# Nanobody design review: a Cetobacterium DUF4168 protein

The target was a DUF4168 domain-containing protein from Cetobacterium.

Target sequence: MKKVVTLLFFLLVGISTFAEEGLGIIGDQDFKSVGVSQENIDNVKKIINEASSKYKMLVLDKKSIEIEVNKCILDGAEKNLPKLDELADKLGNIEAQMIKDKFRYQIAVQKYISTEQYIKAREIAIQRLQKLNDQK

Starting nanobody, numbered sequentially along the chain: QVQLQESGGGLVQAGGSLRLSCAASGNKFKIYKMGWYRQAPGKEREFVAGIVDDVTAYADSVKGRFTISRDNAKNTVYLQMNSLKPEDTAVYYCAASLKPFSPNYWGQGTQVTVSS

Co-folded model of the target and the binder:
């Protein structure tokens, strides 16, 4: 990873969504092994909880609009085209908010865990799980 | 403008069930989204369940155990809570939103306590 990419850690480079998967396989011990305090881990978990809650609400909004789109198409797409365009604008706004939230939650998490620490902790977690799998 | 009244909280043994209700009043417009959040002491408020029309979403920690439903004629949302665990102990808040991206209206909360 280039230095500029590390600083930016944007969704355009790659999607790591705390709202969808939280911290995944990374445990507290993995973070501690790369120098992250328990206090910082706890603060990140609070951020992840908020992100997950917000994401699930946006997904609910998106699913509701998608159902209305399907009803409009089944009733007749041509006659409902103005309504379909309006619904498409609403879907676009929801998607934009999801992307904006990813930026904000990534920035918030980076106050407590650097990108370098996160990558190293993830590598340690992968190796830990491989060892556990090898033991049985 | 919108007032939310929760009911149905209380003390229940682990493994038990509880049904929360929340009635909305004072709104001039159709309520778009209703939902439930919870807050345990010392923790952040977290999403539990939400509903828009017939579409539902759940927090992972309650999926399969809790069911949200809505009676539009009564402007009331329900939360059926089954297989309760001590971890479910919290103040449960009803939330309502009049349109996407609008701030929620909040109820006063109802205490749910799950004993071991």
């Amino acid at each position: 990873m280039k230095k500029v990419v590390t600083l930016l850690f944007f969704l355009l480079v790659g999607i790591s969504t705390f709202a969808e998967e939280g911290l995944g396989i990374i445990g507290d011990q993995d973070f501690k092994s790369v120098g992250v305090s328990q206090e910082n881990i706890d603060n990140v978990k609070k951020i992840i909880n908020e992100a997950s809650s917000k994401y699930k609400m946006l997904v609910l909004d998106k699913k509701s609009i998608e159902i209305e789109v399907n009803k409009c198409i089944l009733d007749g797409a041509e006659k409902n085209l103005p309504k379909l365009d309006e619904l498409a604008d609403k879907l676009g706004n929801i998607e934009a908010q999801m992307i904006k939230d990813k930026f904000r939650y990534q920035i918030a998490v980076q106050k407590y865990i650097s990108t370098e620490q996160y990558i190293k902790a993830r590598e340690i977690a992968i190796q830990r799980l491989q060892k556990l799998n090898d033991q049985k | 403008q919108v007032q939310l009244q929760e009911s149905g909280g209380g003390l229940v043994q682990a493994g038990g069930s509880l049904r929360l209700s929340c009635a909305a009043s004072g709104n001039k417009f159709k309520i778009y989204k209703m939902g439930w959040y919870r807050q345990a002491p010392g923790k952040e408020r977290e999403f539990v369940a939400g509903i828009v029309d017939d579409v539902t979403a759940y927090a992972d920690s309650v999926k399969g155990r809790f069911t949200i439903s809505r009676d539009n004629a009564k402007n009331t949302v329900y939360l059926q809570m089954n297989s309760l665990k001590p971890e479910d102990t919290a103040v449960y808040y009803c939330a309502a939103s009049l349109k996407p991206f609008s701030p929620n209206y909040w109820g006063q909360g109802t205490q749910v306590t799950v004993s071991s």

All structures and binding effects here were computed, and would need confirming by experiment.

## CDR3 and CDR2 against the helical surface

The first design made F101M in CDR3, and computed binding went up. The phenylalanine had rested against target N93, I94 and Q97. Methionine kept I94 and Q97, exchanged N93 for L58 and gained a backbone hydrogen bond to target D61. A flexible hydrophobic chain may have fitted here better than a rigid ring. This design became the current lead.

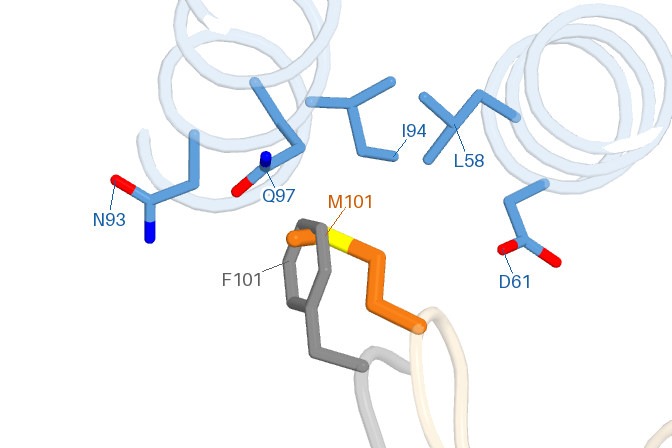
F101M beside target L58, D61, N93, I94 and Q97, with the old side chain in gray, the new one in orange and target residues in blue. Only one of the repeated predictions is pictured each time, with dashes for its possible hydrogen bonds; the description keeps to bonds found in a majority of the models.

With V52R in CDR2, computed binding went down sharply. Valine had sat against target L60 and S64, whereas the variant could not be placed reliably on the target. A long, charged side chain probably suited this compact, partly hydrophobic contact poorly.

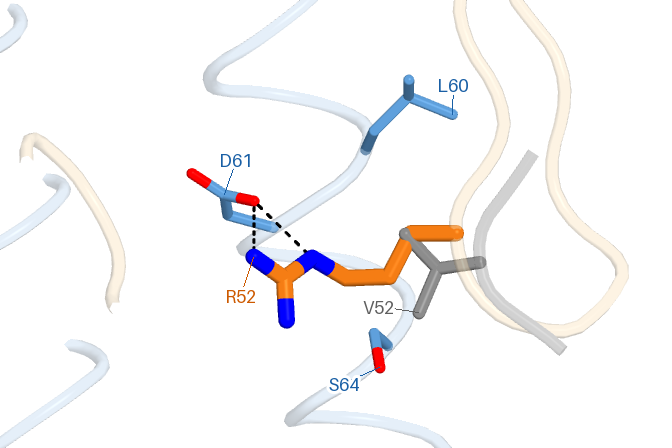
V52R with target L60, D61 and S64.

Combining G50I, I51L, Y58R and A59R in CDR2 sent computed binding far down. In the current lead, binder G50 and I51 only grazed target L60, as Y58 and A59 did target K56. No dependable pose emerged. Crowding at position 50 or positive charge near the target lysine could have been responsible, but the mutations were not separated.

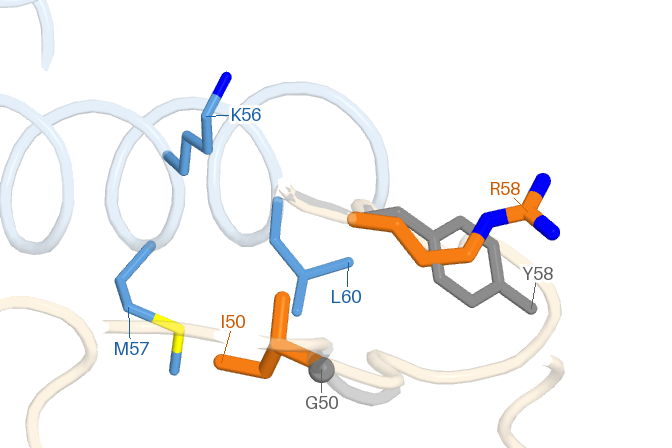
G50I and Y58R overlaid on the earlier design's pose, near target K56, M57 and L60.

The CDR3 mutation N104L moved computed binding up. Asparagine had made no consistent contact, while leucine lay against target M57, plausibly helping to cover that hydrophobic side chain. The current lead now carried F101M and N104L.

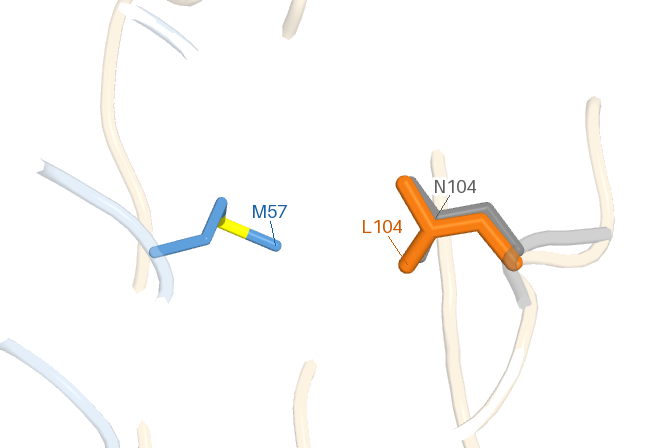
N104L beside target M57.

## The loops around target D61

When CDR3 received P100L, computed binding went down. Proline had touched target D61, and leucine also reached I65, K90 and I94. However, neighbouring binder M101 lost its backbone hydrogen bond to target D61. Proline restricts the backbone, so its hold on the loop's shape may have been worth more than the added packing.

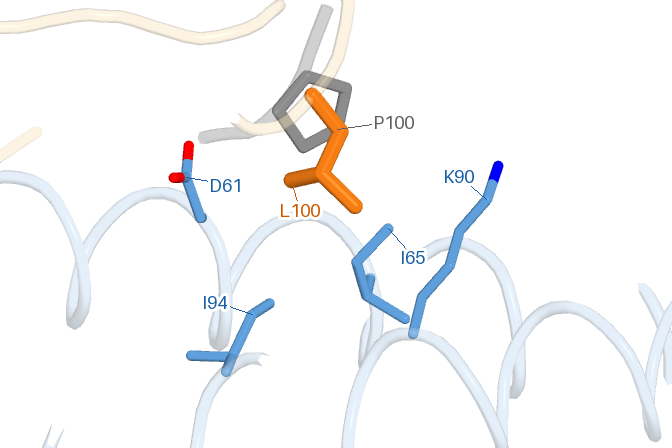
P100L among target D61, I65, K90 and I94.

K33E, in CDR1, took computed binding steeply down. The lysine had lain along target M57 and L60 and formed a salt bridge with D61. The variant had no convincing bound position, consistent with glutamate turning that attraction into repulsion.

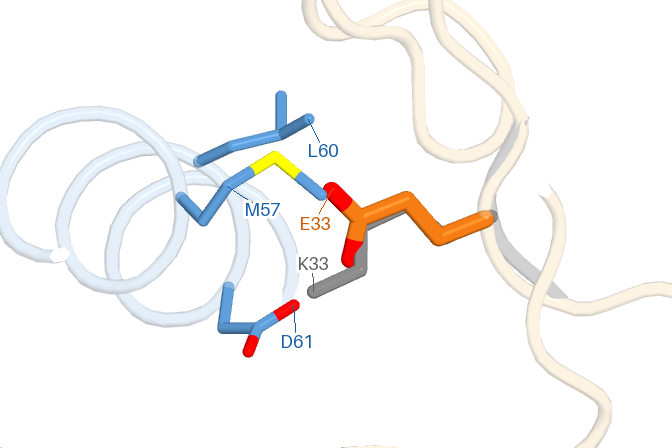
K33E superimposed on the earlier design's pose, with target M57, L60 and D61.

At the same position, K33Y also drove computed binding far down, again without a reliable pose. Tyrosine offers hydrophobic surface but cannot replace the salt bridge to target D61. Together, the two mutations suggested that the site favored lysine's slender chain and positive tip.

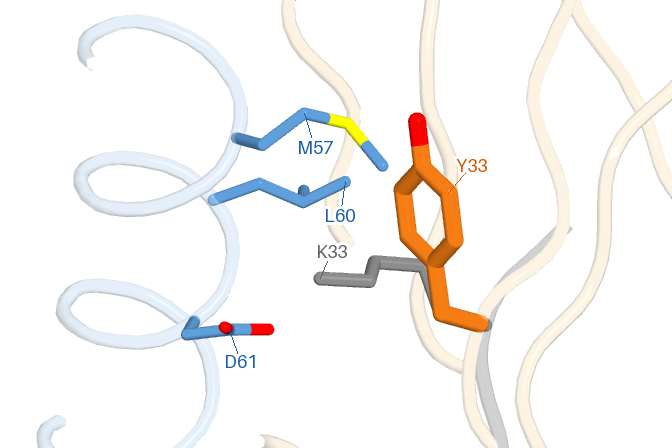
K33Y placed on the earlier design's pose, with target M57, L60 and D61.

Back in CDR3, M101K brought computed binding down by a wide margin. Methionine's contacts with target D61, I94 and Q97 gave way to a faint touch on N93. The disturbance spread: binder P100 left target D61, and binder L104 and framework Y37 both left target M57. A charge was probably hard to accommodate beside target I94.

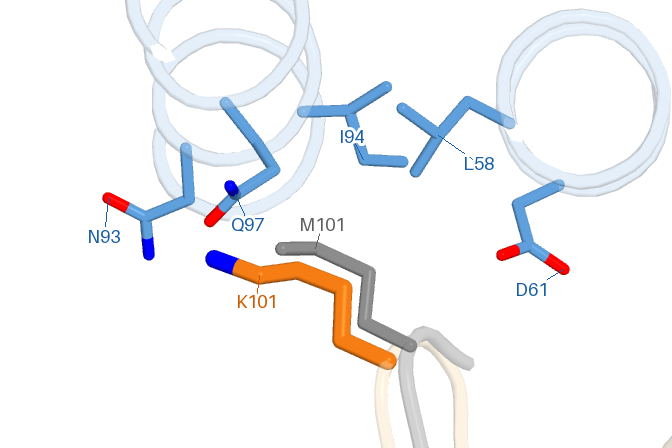
M101K with target L58, D61, N93, I94 and Q97.

A design spanning the three CDRs combined Y32F, G50D, I51V and P100S, and its computed binding went down heavily. It gave no trustworthy pose to inspect. Y32F removed the hydroxyl from a residue that had hydrogen-bonded to target D61, and P100S replaced the proline resting on that aspartate. G50D put a charge near target L60, where I51V shortened a marginal contact. Any of these could have contributed.

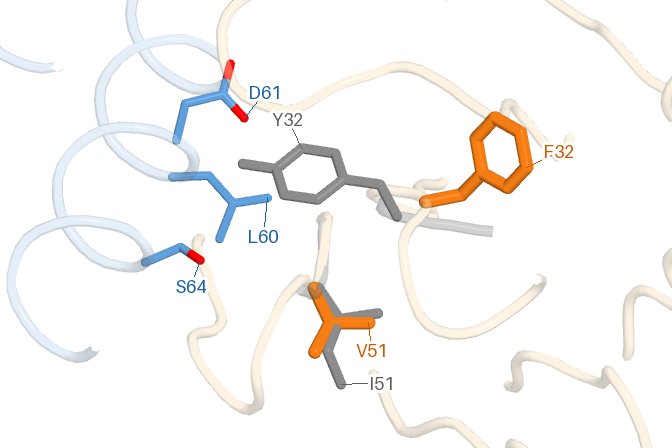
Y32F and I51V overlaid on the earlier design's pose, near target L60, D61 and S64.

## The hydrophobic patch at target M57 and L60

After L104F in CDR3, computed binding went down. Phenylalanine met target M57 as leucine had, and binder M101 picked up its intermittent contact with target L58, but binder Y37 lost its hold on target M57. The larger ring may have displaced this framework neighbour, and the current lead kept leucine.

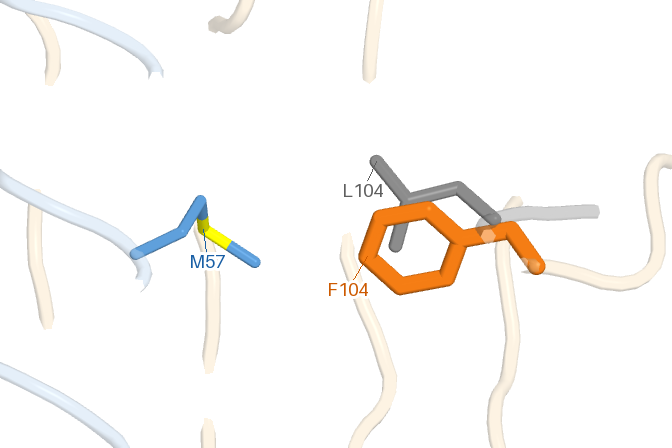
L104F beside target M57.

I51W in CDR2 pushed computed binding a long way down. Isoleucine had only brushed target L60, so that contact did little to explain why the variant lacked a credible pose. This position usually points into a nanobody's core, where tryptophan might have distorted the base of the loop.

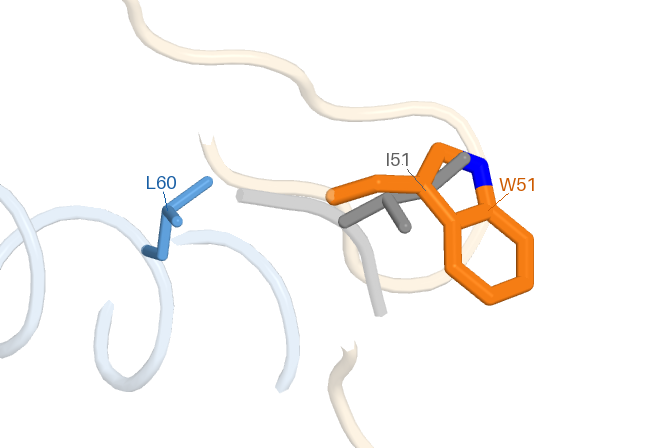
I51W near target L60.

## CDR3 beside target K90 to Q97, and the neighbouring loops

With M101Y, computed binding went down markedly. Tyrosine retained the backbone hydrogen bond to target D61 and the contact with I94, and traded Q97 for N93. Binder K33 even gained packing against target D61. These shifts did not explain so large a drop, though methionine had now outperformed both aromatic residues at this position.

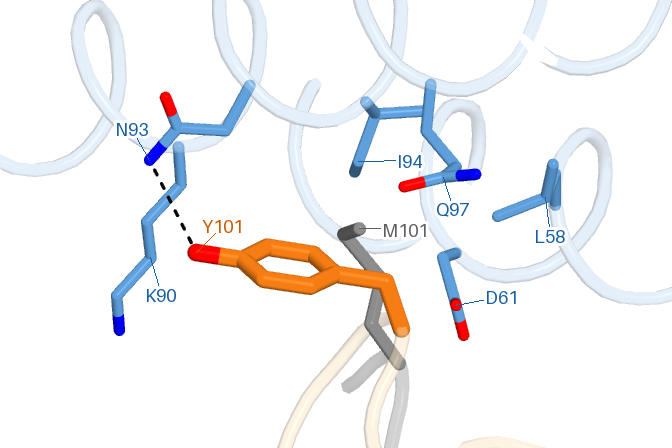
M101Y with target L58, D61, K90, N93, I94 and Q97.

P100D moved computed binding down. Aspartate stayed against target D61 and added packing and a salt bridge with target K90. The new charge pair apparently did not compensate for losing proline, or perhaps for bringing two acidic groups together.

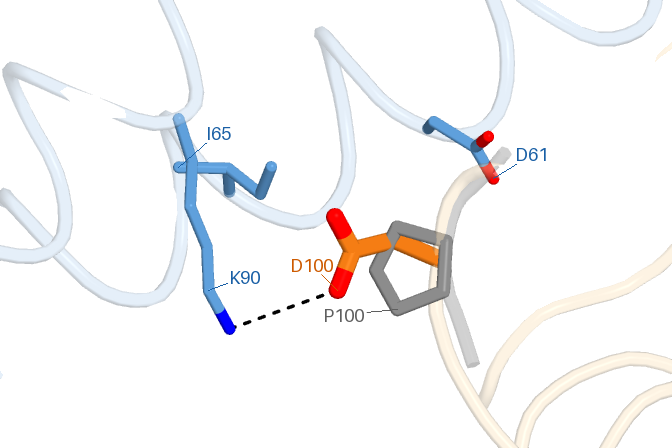
P100D near target D61, I65 and K90.

For P100H, computed binding went down a great deal. Like leucine, histidine reached beyond target D61 to I65, K90 and I94, so lost contacts were not the explanation. Each single replacement of binder P100 had touched more of the target yet fared worse, which supported a role for proline in shaping the loop.

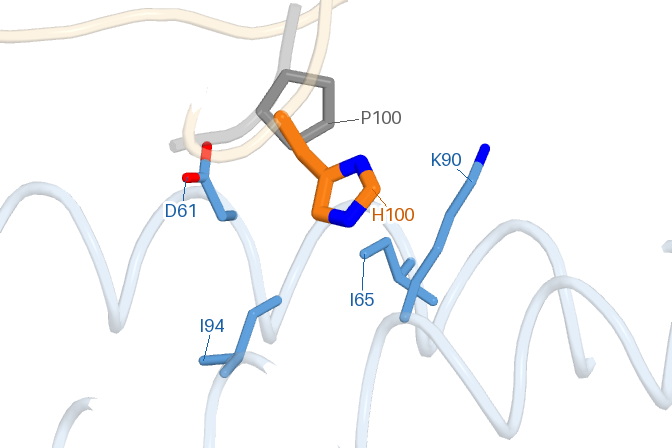
P100H among target D61, I65, K90 and I94.

Pairing I31P in CDR1 with K99R, M101L and S102G in CDR3 brought computed binding down. Binder positions 31, 99 and 102 made no lasting target contact before or after. Leucine at 101 preserved methionine's interactions with target D61, I94 and Q97 and added N93. The contacts left the decline unexplained, although the new proline and glycine could have altered loop shape or flexibility. The current lead still carried only F101M and N104L.

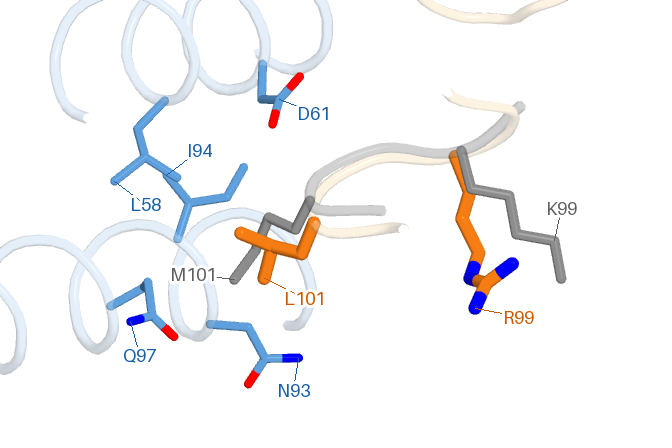
M101L and K99R with target L58, D61, N93, I94 and Q97.

When D54S and A57L in CDR2 were joined with P100L and M101L in CDR3, computed binding went up, and all four mutations entered the current lead. Binder A57 had touched only target L60, whereas L57 spread across K56, V59 and L60. Binder position 54 still had no steady contact, but V55 gained packing against target S64, and T56 a backbone hydrogen bond to target K63.

In CDR3, L100 kept target D61 and added K90 and I94. Binder L101 lay against target N93 and Q97, giving up I94 and the backbone bond to D61. Binder D60 also lost its salt bridge to target K56, and binder L104 its contact with target M57. Broader hydrophobic packing may have outweighed these losses, but no single mutation could be credited, and P100L alone had been unfavorable.

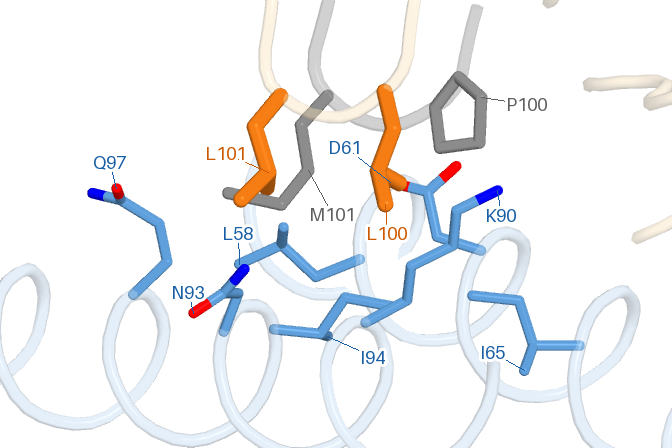
M101L and P100L with target L58, D61, I65, K90, N93, I94 and Q97.

## The whole interface

That design was the best overall, differing from the start by D54S, A57L, P100L, F101L and N104L. Its computed binding was far above the starting nanobody's, with moderate confidence in the predicted interface.

Its sequence: QVQLQESGGGLVQAGGSLRLSCAASGNKFKIYKMGWYRQAPGKEREFVAGIVDSVTLYADSVKGRFTISRDNAKNTVYLQMNSLKPEDTAVYYCAASLKLLSPLYWGQGTQVTVSS

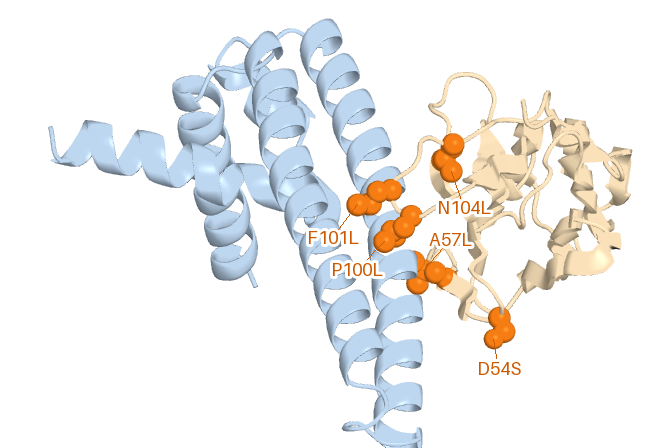
The whole complex, with the target in pale blue, the binder in pale orange and side chains that differ from the start as orange spheres.

The predictions favored a polar anchor on target D61, supplied by a salt bridge from binder K33 and a hydrogen bond from Y32. Beside it, they favored aliphatic CDR2 side chains, with V52, V55 and L57 covering the target helix from K56 to I67. The binder's framework also took part, though it was never varied: Y37 and F47 lay against target M57, while E44, R45 and F47 reached target K46, N49 and S53, respectively.

In CDR3, the predictions favored nonaromatic hydrophobic residues: leucine at 104, and either proline and methionine at 100 and 101 or two leucines accompanied by the CDR2 mutations. They argued against replacing K33, putting arginine at 52 or tryptophan at 51, using lysine or an aromatic ring at 101, enlarging 104 to phenylalanine, or changing P100 alone. Added contacts did not reliably raise computed binding, so each gain is best weighed against what the neighbouring residues lose.